The target is a glutamine amidotransferase domain-containing protein from Eubacteriales.

Target sequence: MVLYLGGKELYAFIAQTGAVLSCDVGEENIEKIIIAEASENAISAVKFAMDNQIPLLGVLDGYQGVICAFGGECAPVECAEGKQEWAVIDADMPVFKGLESVVKVCRGSPVALVEETKPQELDCIARAETGEVLAVRNVLSSGGYGDIYAVNFYIHSSLTPNGIDIINNFLNL

Starting minibinder: MREELLEELRRLFAEYSRRFGMTREQVIKYFEVLRRADDPDVDEEEARRILREAIEDLRRALRRG

A model of the two together, with the target as the first chain:
Amino acid sequence: MVLYLGGKELYAFIAQTGAVLSCDVGEENIEKIIIAEASENAISAVKFAMDNQIPLLGVLDGYQGVICAFGGECAPVECAEGKQEWAVIDADMPVFKGLESVVKVCRGSPVALVEETKPQELDCIARAETGEVLAVRNVLSSGGYGDIYAVNFYIHSSLTPNGIDIINNFLNL
Amino acid sequence: MREELLEELRRLFAEYSRRFGMTREQVIKYFEVLRRADDPDVDEEEARRILREAIEDLRRALRRG
């Protein structure tokens, strides 16, 4: 069961994989969480995922939700939302398995992590060609990685050709 | 060959990022090198020189780490 907090377009994109989605935060068989909003429910979902060791992916506004949940800040950046641009990704990350390290993405919300506020619990795993942090992953106090991820690009756009691969990689964690 | 230089640059950049993190400065430099080498006013020999310089810079940075 995948808990989903977000809009209908991304819901439909995820559902095409065959994933069983629920929008009910009270669901008991939550194996994965995807958030595409920066609501208080989304921030609570990040804490719940951490406490229960459930993988979580924040997308678009969910990227802000994840960053805020860890105490970081986002601010406006000069980017053309919806424009296809190059990005660098850390291809060693499980969600990016099988991808090249330089990929095309459909740019998401015109905000980015203010790097001076980056929590030590978050690592940058992708950057736009202009340098903005496009993706993060949490770091555990033990020194290894957790399974909280966030991306600030339209993962479900045809202008993000590897978007379906990223979703499938996440769902197969 | 230009393709060989591009692949070597990509490989070294990926290795640098794994060891030292994906820094804003290095990502911007990487794409600046690609733009300079792809400039229509730059001939093939100059493009290769730009790529070889970037490769050597990354090799040097990796040796210091």
């Amino acid at each position: 069961m995948v808990l989903y907090l977000g809009g209908k377009e991304l819901y439909a994109f995820i559902a095409q994989t065959g994933a069983v989605l629920s929008c009910d935060v009270g669901e008991e068989n939550i194996e994965k969480i995807i958030i595409a909003e920066a609501s208080e429910n989304a921030i609570s979902a990040v804490k719940f995922a951490m406490d229960n060791q459930i993988p979580l992916l924040g997308v678009l506004d969910g990227y802000q939700g994840v960053i805020c949940a860890f105490g970081g800040e986002c601010a406006p950046v000069e980017c053309a939302e919806g424009k296809q641009e190059w990005a660098v990704i850390d291809a060693d990350m499980p969600v990016f398995k099988g991808l090249e390290s330089v990929v095309k993405v459909c740019r998401g919300s015109p905000v980015a992590l203010v790097e001076e506020t980056k929590p030590q619990e978050l690592d940058c795993i992708a950057r736009a060609e202009t340098g903005e942090v496009l993706a993060v992953r949490n770091v555990l106090s033990s020194g290894g990685y957790g399974d909280i991820y966030a991306v600030n690009f339209y993962i479900h756009s045809s202008l993000t050709p590897n978007g379906i691969d990223i979703i499938n990689n996440f769902l197969n964690l | 060959m230009r393709e060989e230089l591009l692949e070597e640059l990509r490989r070294l950049f990926a290795e640098y990022s794994r060891r030292f993190g994906m820094t804003r400065e290095q990502v911007i430099k990487y794409f600046e090198v690609l733009r300079r080498a792809d400039d229509p006013d730059v001939d093939e020999e100059e493009a290769r020189r730009i790529l070889r310089e970037a490769i050597e810079d990354l090799r040097r940075a990796l040796r210091r780490g």

Every effect reported here rests on a prediction, with structures and outcomes alike computed rather than measured.

Q: Should Val27Trp make the binder bind worse than the template, the best design so far?

A: Yes, it is predicted to bind far worse. Val27, in the binder's second helix, rests against target Val88 and Arg127. With tryptophan there is no reliable placement of the binder, perhaps because the large ring cannot fit the space valine fills. The starting design remains the template.

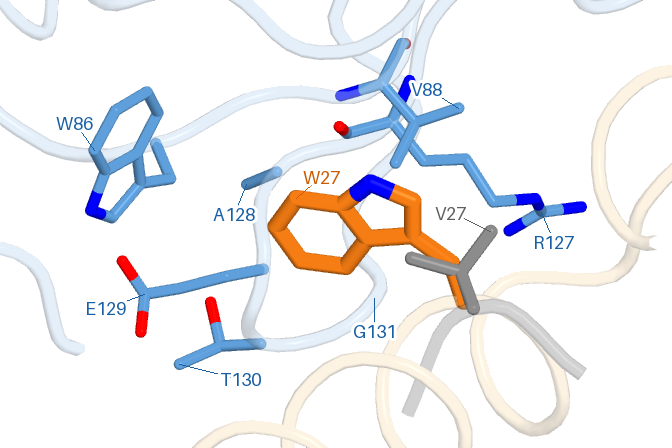
Val27Trp laid onto the earlier pose near target Val88 and Arg127, with the old side chain gray, the new one orange and target residues blue. Throughout, dashed lines are the polar contacts of just the one model drawn; the description keeps to bonds found in a majority of the models.

Q: Is the interaction likely to be reinforced by Ile28Val?

A: No, it is predicted to stay about as it is. Ile28, also in the second helix, touches target Thr130 and Gly131 in a loop. Valine, one carbon shorter, keeps only Thr130, so the reach to Gly131 seems dispensable. The template keeps isoleucine.

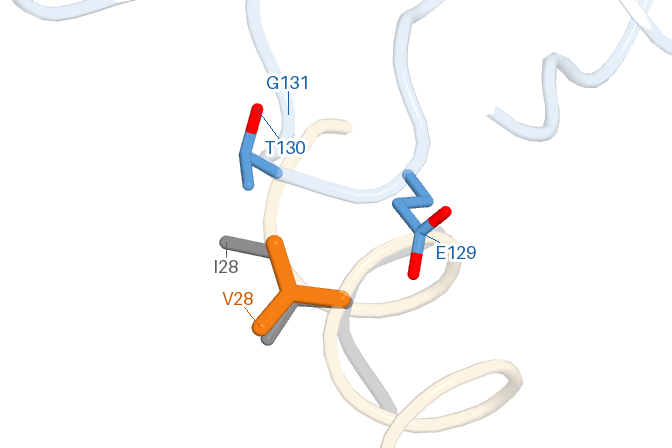
Ile28Val beside target Glu129, Thr130 and Gly131.

Q: Would Arg24Met/Phe31Trp hurt how the binder sticks?

A: Yes, it is predicted to hurt badly. In the second helix, Arg24 forms a salt bridge with target Glu115 and touches Gly131, while Phe31 lies against target Trp86, Val88, Val102 and Glu129. The variant has no dependable pose. Losing the charge or enlarging the ring could be responsible, and neither edit is kept.

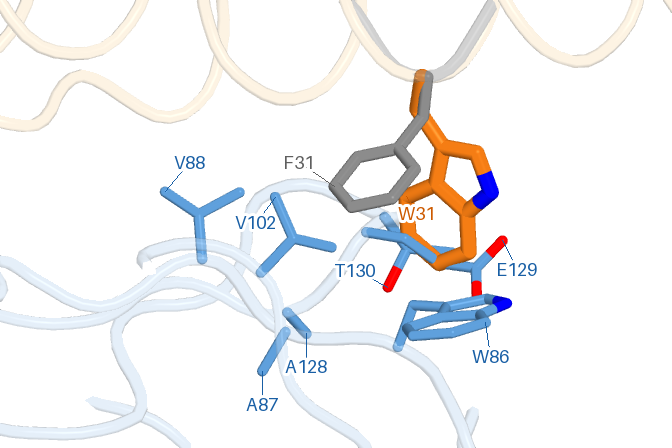
Phe31Trp laid onto the earlier pose, among target Trp86, Val88, Val102 and Glu129.

Q: Does Val27Trp/Ile28Tyr reduce the binder's hold?

A: Yes, the predicted hold is greatly reduced. Two aromatic rings replace the compact side chains that met target Val88, Arg127, Thr130 and Gly131, and no clear binding arrangement emerges. Trp27 alone already does this, so the step says little about Tyr28. The template stands.

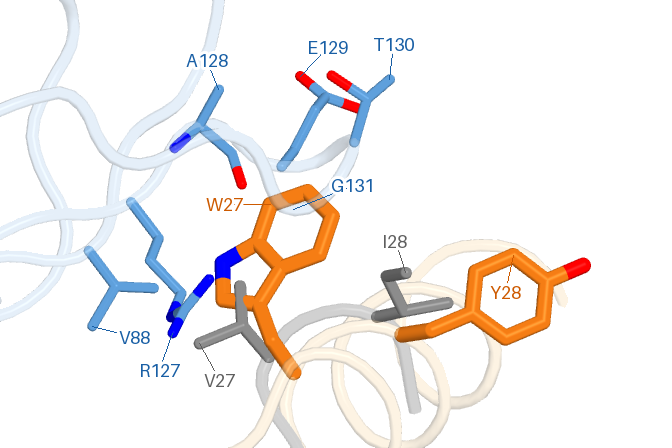
Val27Trp/Ile28Tyr laid onto the earlier pose, near target Val88, Arg127, Thr130 and Gly131.

Q: If we introduce Val27Leu, should we expect an improvement?

A: No, expect a steep decline. Leucine adds just one carbon, yet the binder again lacks a trustworthy pose. The space by target Val88 and Arg127 appears to need a short side chain, possibly one that branches next to the backbone as valine does. Val27 stays.

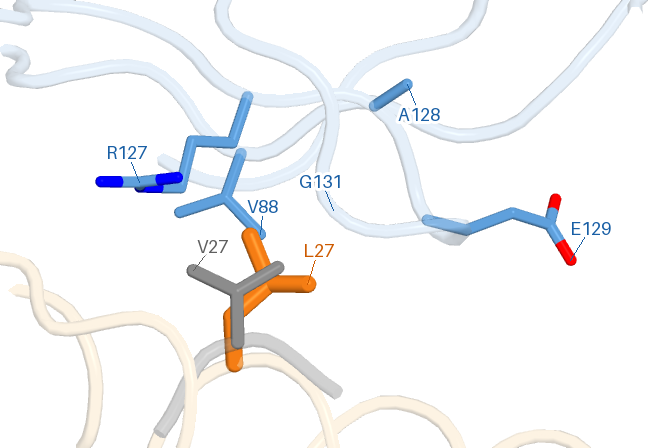
Val27Leu near target Val88, Arg127 and Ala128.

Q: Would dropping Arg10Lys from the panel mean missing a better binder?

A: Yes, it is predicted to bind better. Position 10, in the binder's first helix, only grazes target Glu100 and Ser101 with either side chain, and both are positively charged. Elsewhere, binder Arg24 loses its salt bridge to target Glu115. These contacts do not explain the gain. The Lys10 variant becomes the template.

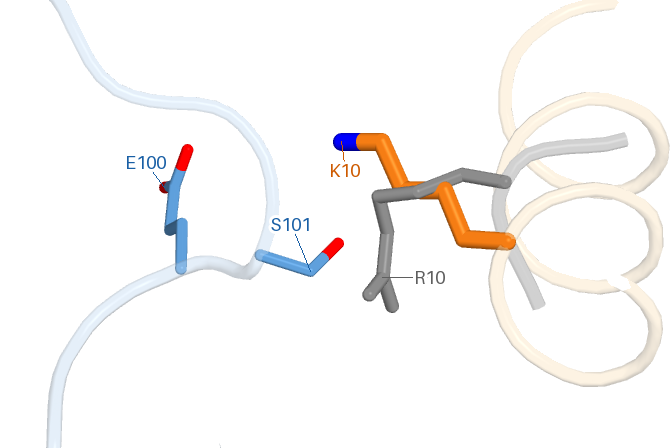
Arg10Lys beside target Glu100 and Ser101.

Q: Should the Tyr30Val variant bind worse than the template?

A: Yes, far worse in the prediction. Tyr30 reaches from the second helix to target Val102, whereas valine makes no lasting contact with the target. The ring probably provides the length needed to cover this hydrophobic spot. Binder Arg24 regains its salt bridge to target Glu115 without rescuing the variant, and Tyr30 stays.

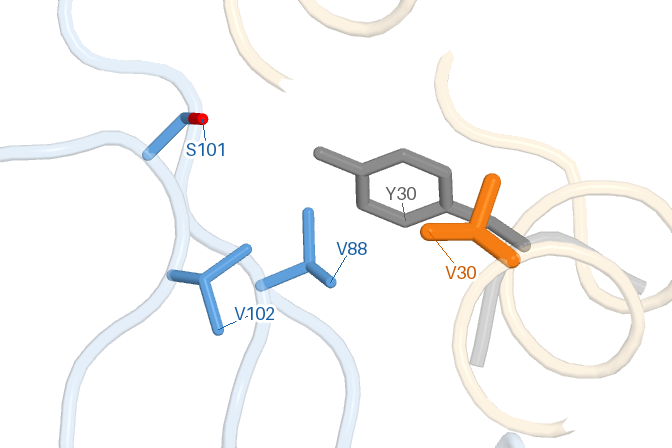
Tyr30Val near target Val88, Ser101 and Val102.

Q: Is the interaction likely to be reinforced by Arg18His/Met22Tyr?

A: Yes, it is predicted to be reinforced. In the first helix, Arg18's salt bridge with target Asp92 gives way to histidine hydrogen bonds with both Asp90 and Asp92. In the binder's connecting loop, Met22 spreads over target residues 88 to 90 and 124 to 127. Tyrosine settles on Val88 and Asp90 and keeps the backbone hydrogen bond to Arg127. The new polar bonds or the ring's fit may help, but neither edit can be credited alone. Both enter the template.

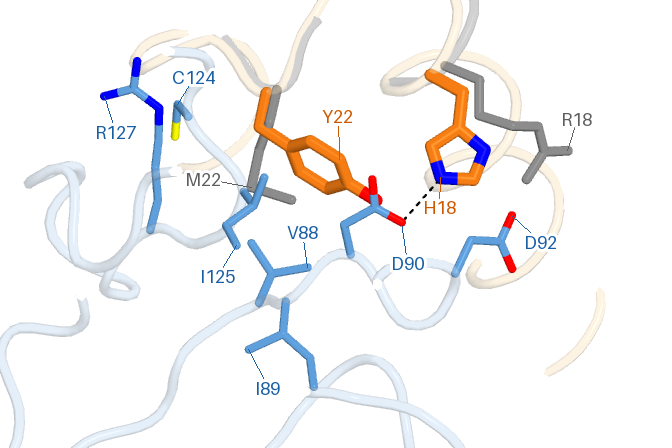
Arg18His/Met22Tyr near target Val88, Asp90, Asp92 and Arg127.

Q: Would Arg24Phe hurt how the binder sticks?

A: Yes, it is predicted to hurt a great deal. Binder Arg24 touches target Gly131 and sits close to Arg127, a like charge. Phenylalanine removes that possible repulsion, but the binder's placement becomes uncertain. A rigid, nonpolar ring may suit this charged neighborhood poorly, with target Glu115 and Glu132 nearby. Arg24 is retained.

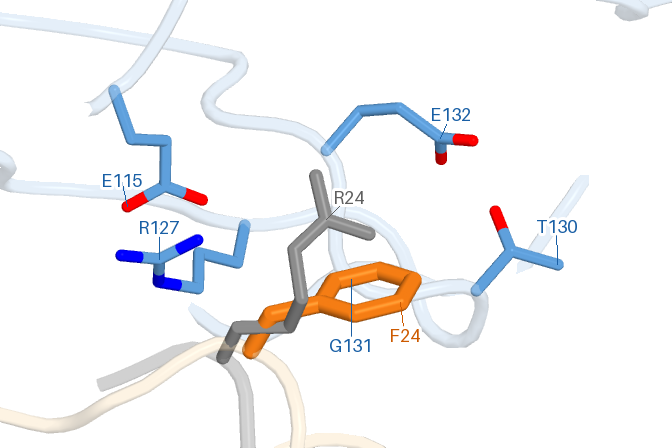
Arg24Phe laid onto the earlier pose, near target Glu115, Arg127, Gly131 and Glu132.

Q: Does Lys10Leu reduce the binder's hold?

A: Yes, the modelled hold is much weaker. Lysine skims target Glu100, Ser101 and Val102, while leucine settles against Val102. Binder Tyr22 gains target Ile89, but His18 loses its hydrogen bond to target Asp90 and Phe31 leaves target Ala87. Positive charge near Glu100 may matter, though that would not explain lysine's advantage over arginine. Lys10 stays.

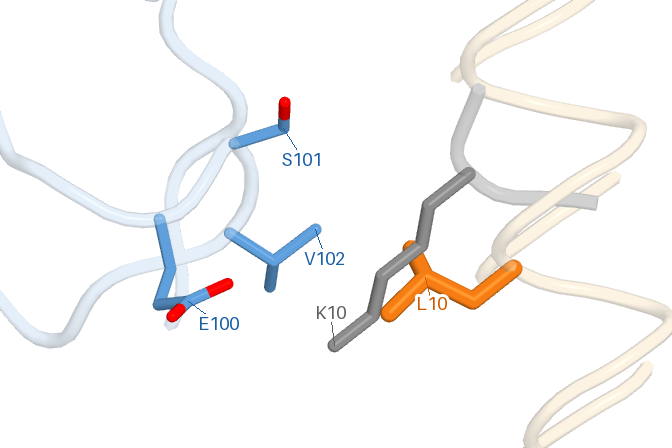
Lys10Leu beside target Glu100, Ser101 and Val102.

Q: If we introduce Arg24Lys/Phe31Asp, should we expect an improvement?

A: No, expect a large decline. Lysine preserves the charge at binder position 24, but aspartate replaces a ring lying on target Trp86, Ala87, Val88, Val102 and Glu129. No convincing pose results. An acid on a mostly hydrophobic patch, next to another acid, is a plausible cause, although the edits are not separated. Neither is kept.

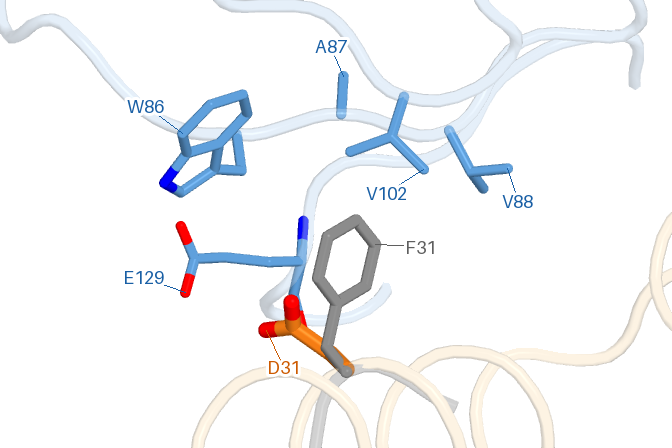
Phe31Asp laid onto the earlier pose, among target Trp86, Val88, Val102 and Glu129.

Q: Would dropping Val27Thr mean missing a better binder?

A: Yes, its predicted binding is better. Threonine has valine's branched shape, with a hydroxyl in place of one methyl. It keeps target Arg127 and gives up Val88, which binder Tyr30 now touches, while binder His18 loses its hydrogen bond to target Asp92. A small polar group may sit more comfortably by Arg127, though no new hydrogen bond appears. Thr27 joins the template.

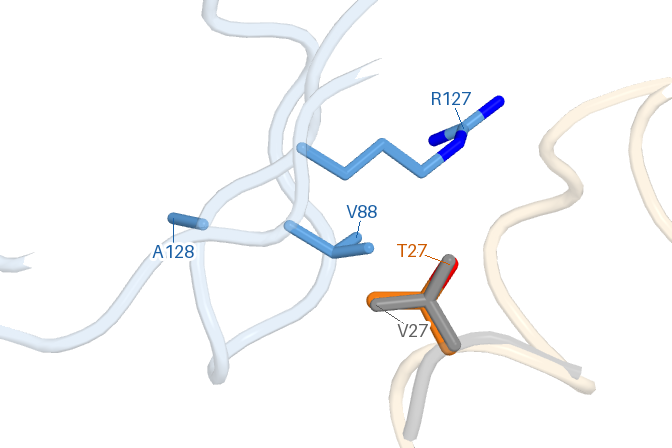
Val27Thr beside target Val88, Arg127 and Ala128.

Q: Should the Leu34Arg variant bind worse than the template?

A: Yes, it is predicted to bind worse. Leu34, in the second helix, just brushes target Val102. Arginine makes fuller contact there, but binder Tyr30 comes off target Val88. The longer, charged side chain may disturb the neighboring hydrophobic packing. Leu34 stays.

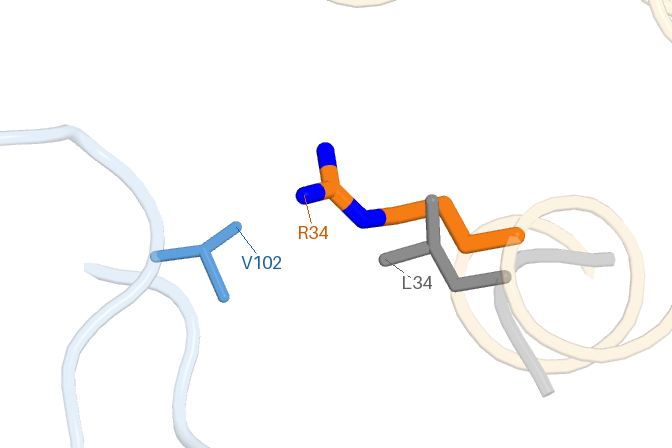
Leu34Arg next to target Val102.

Q: Is the interaction likely to be reinforced by Phe31Leu?

A: No, it is predicted to be severely undermined. Leucine keeps target Val88, Val102 and Glu129 but misses Trp86 and Ala87, and binder Ile28 loses target Thr130. New contacts from binder Thr27 to target Val88, and a hydrogen bond from Tyr30 to target Ser101, do not compensate. This patch seems to need phenylalanine's flat shape as well as its hydrophobicity. The template is unchanged.

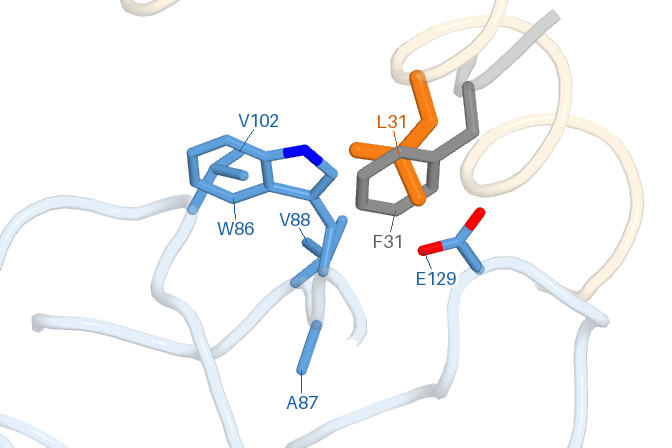
Phe31Leu among target Trp86, Ala87, Val88, Val102 and Glu129.

Q: Would Lys10Arg/Tyr22Val hurt how the binder sticks?

A: Yes, a large loss is predicted. Arg10 forms a salt bridge with target Glu100, and Val22 adds packing on target Ile125, Ala126 and Arg127. However, binder His18 switches its hydrogen bond from target Asp90 to Asp92, while Tyr30 loses target Val88 and Phe31 loses target Ala87. Arg10 already fared worse than lysine in an earlier template, so the blame cannot be placed on valine alone. Neither edit is kept.

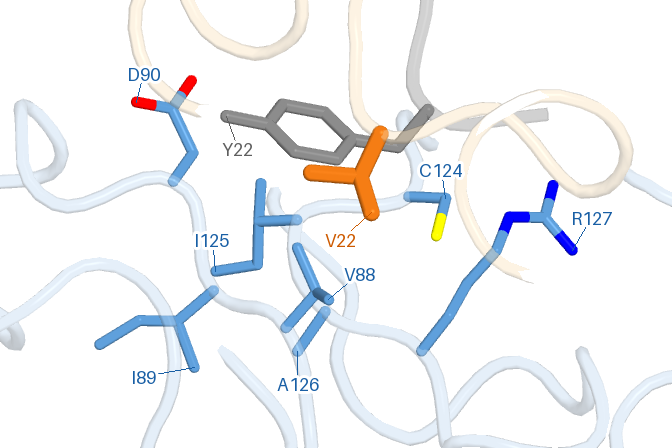
Tyr22Val near target Val88, Asp90, Ile125, Ala126 and Arg127.

Q: Does Ile28Arg reduce the binder's hold?

A: Yes, the predicted hold falls sharply. Isoleucine lies on target Thr130 and Gly131, whereas arginine finds no stable partner. Binder Arg24 gains packing on target Arg127 and a hydrogen bond to the Gly131 backbone, which is not enough. Since valine is tolerated here, a compact nonpolar contact with Thr130 may be what counts. Ile28 stays.

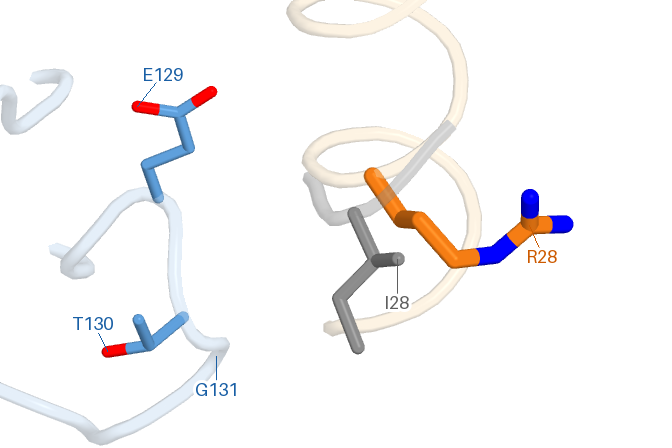
Ile28Arg beside target Glu129, Thr130 and Gly131.

Q: If we introduce Leu34Glu/Arg35Asn, should we expect an improvement?

A: No, expect a major decline. The salt bridge from Arg35, in the second helix, to target Glu129 is gone, and the binder adopts a different pose. There, Glu34 pairs with target Arg127, while Asn35 touches target Asp123 and hydrogen bonds to the Cys124 backbone. Making this stretch more negative may disfavor its original place by Glu129, but either edit could drive the shift. Neither is adopted.

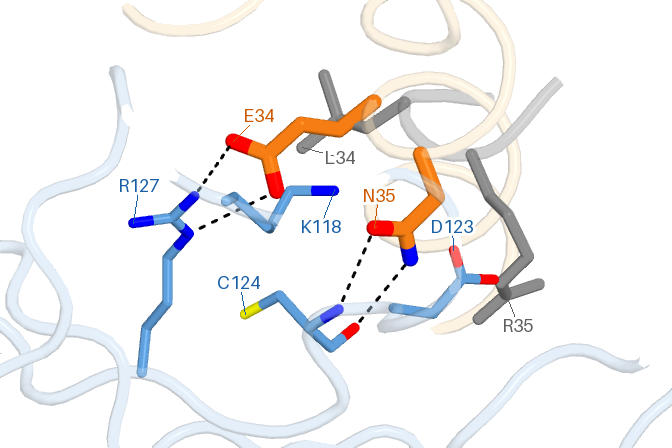
Leu34Glu/Arg35Asn with the old binder laid onto the new pose, near target Asp123, Cys124 and Arg127.

Q: Would dropping Tyr22Leu mean missing a better binder?

A: No, its predicted binding is far weaker. Leucine keeps target Val88, Asp90 and the backbone hydrogen bond to Arg127, and adds Ile89, Ile125 and Ala126. Yet binder His18 loses its hydrogen bond to target Asp90, as it does in the Val22 variant. Tyrosine may help position the histidine, which could matter more than broader contact. Tyr22 stays.

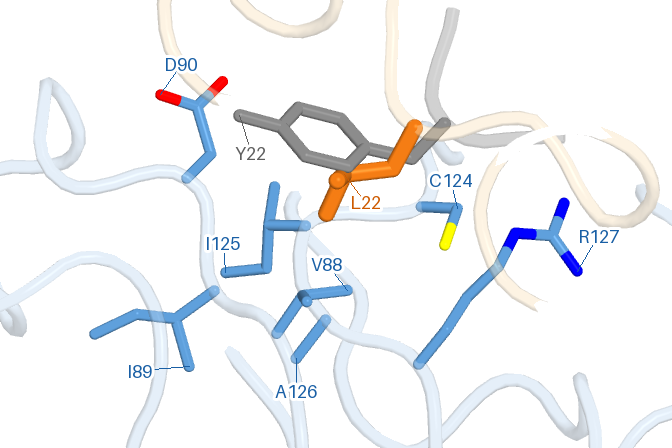
Tyr22Leu near target Val88, Ile89, Asp90, Ile125 and Arg127.

The best design overall is the template carrying Arg10Lys/Arg18His/Met22Tyr/Val27Thr. It has a confidently modelled interface and is predicted to bind far better than the start.

Final sequence: MREELLEELKRLFAEYSHRFGYTREQTIKYFEVLRRADDPDVDEEEARRILREAIEDLRRALRRG

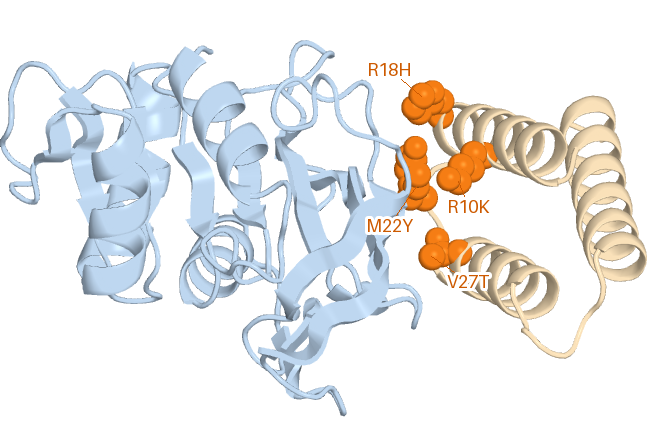
The whole final complex, with the target pale blue, the binder pale orange and side chains that differ from the start as orange spheres.

For this target, the predictions favor aromatic cover over the hydrophobic patch around its Trp86, Val88 and Val102. Binder Phe31 and Tyr30 supply it, with Phe13 also on Val88. Beside them, position 27 does best with a small branched side chain, threonine over valine, against target Arg127, and position 28 with isoleucine or valine on target Thr130. His18 and Tyr22 are favored as a pair at target Asp90, with the backbone of residue 22 bonded to target Arg127.

Around the edges, the predictions favor lysine at binder position 10, leucine at 34 and arginine at 24, although the latter's salt bridge to target Glu115 comes and goes and is present in the final model. Arg35 pairs with target Glu129, but its value is not tested alone.

The edits to avoid, by these predictions, are larger side chains at 27, smaller aliphatic replacements for the rings at 22, 30 and 31, arginine at 28 or 34, phenylalanine at 24 and leucine at 10. Extra contact at an edited position is a poor guide here, since it often comes with lost contacts elsewhere.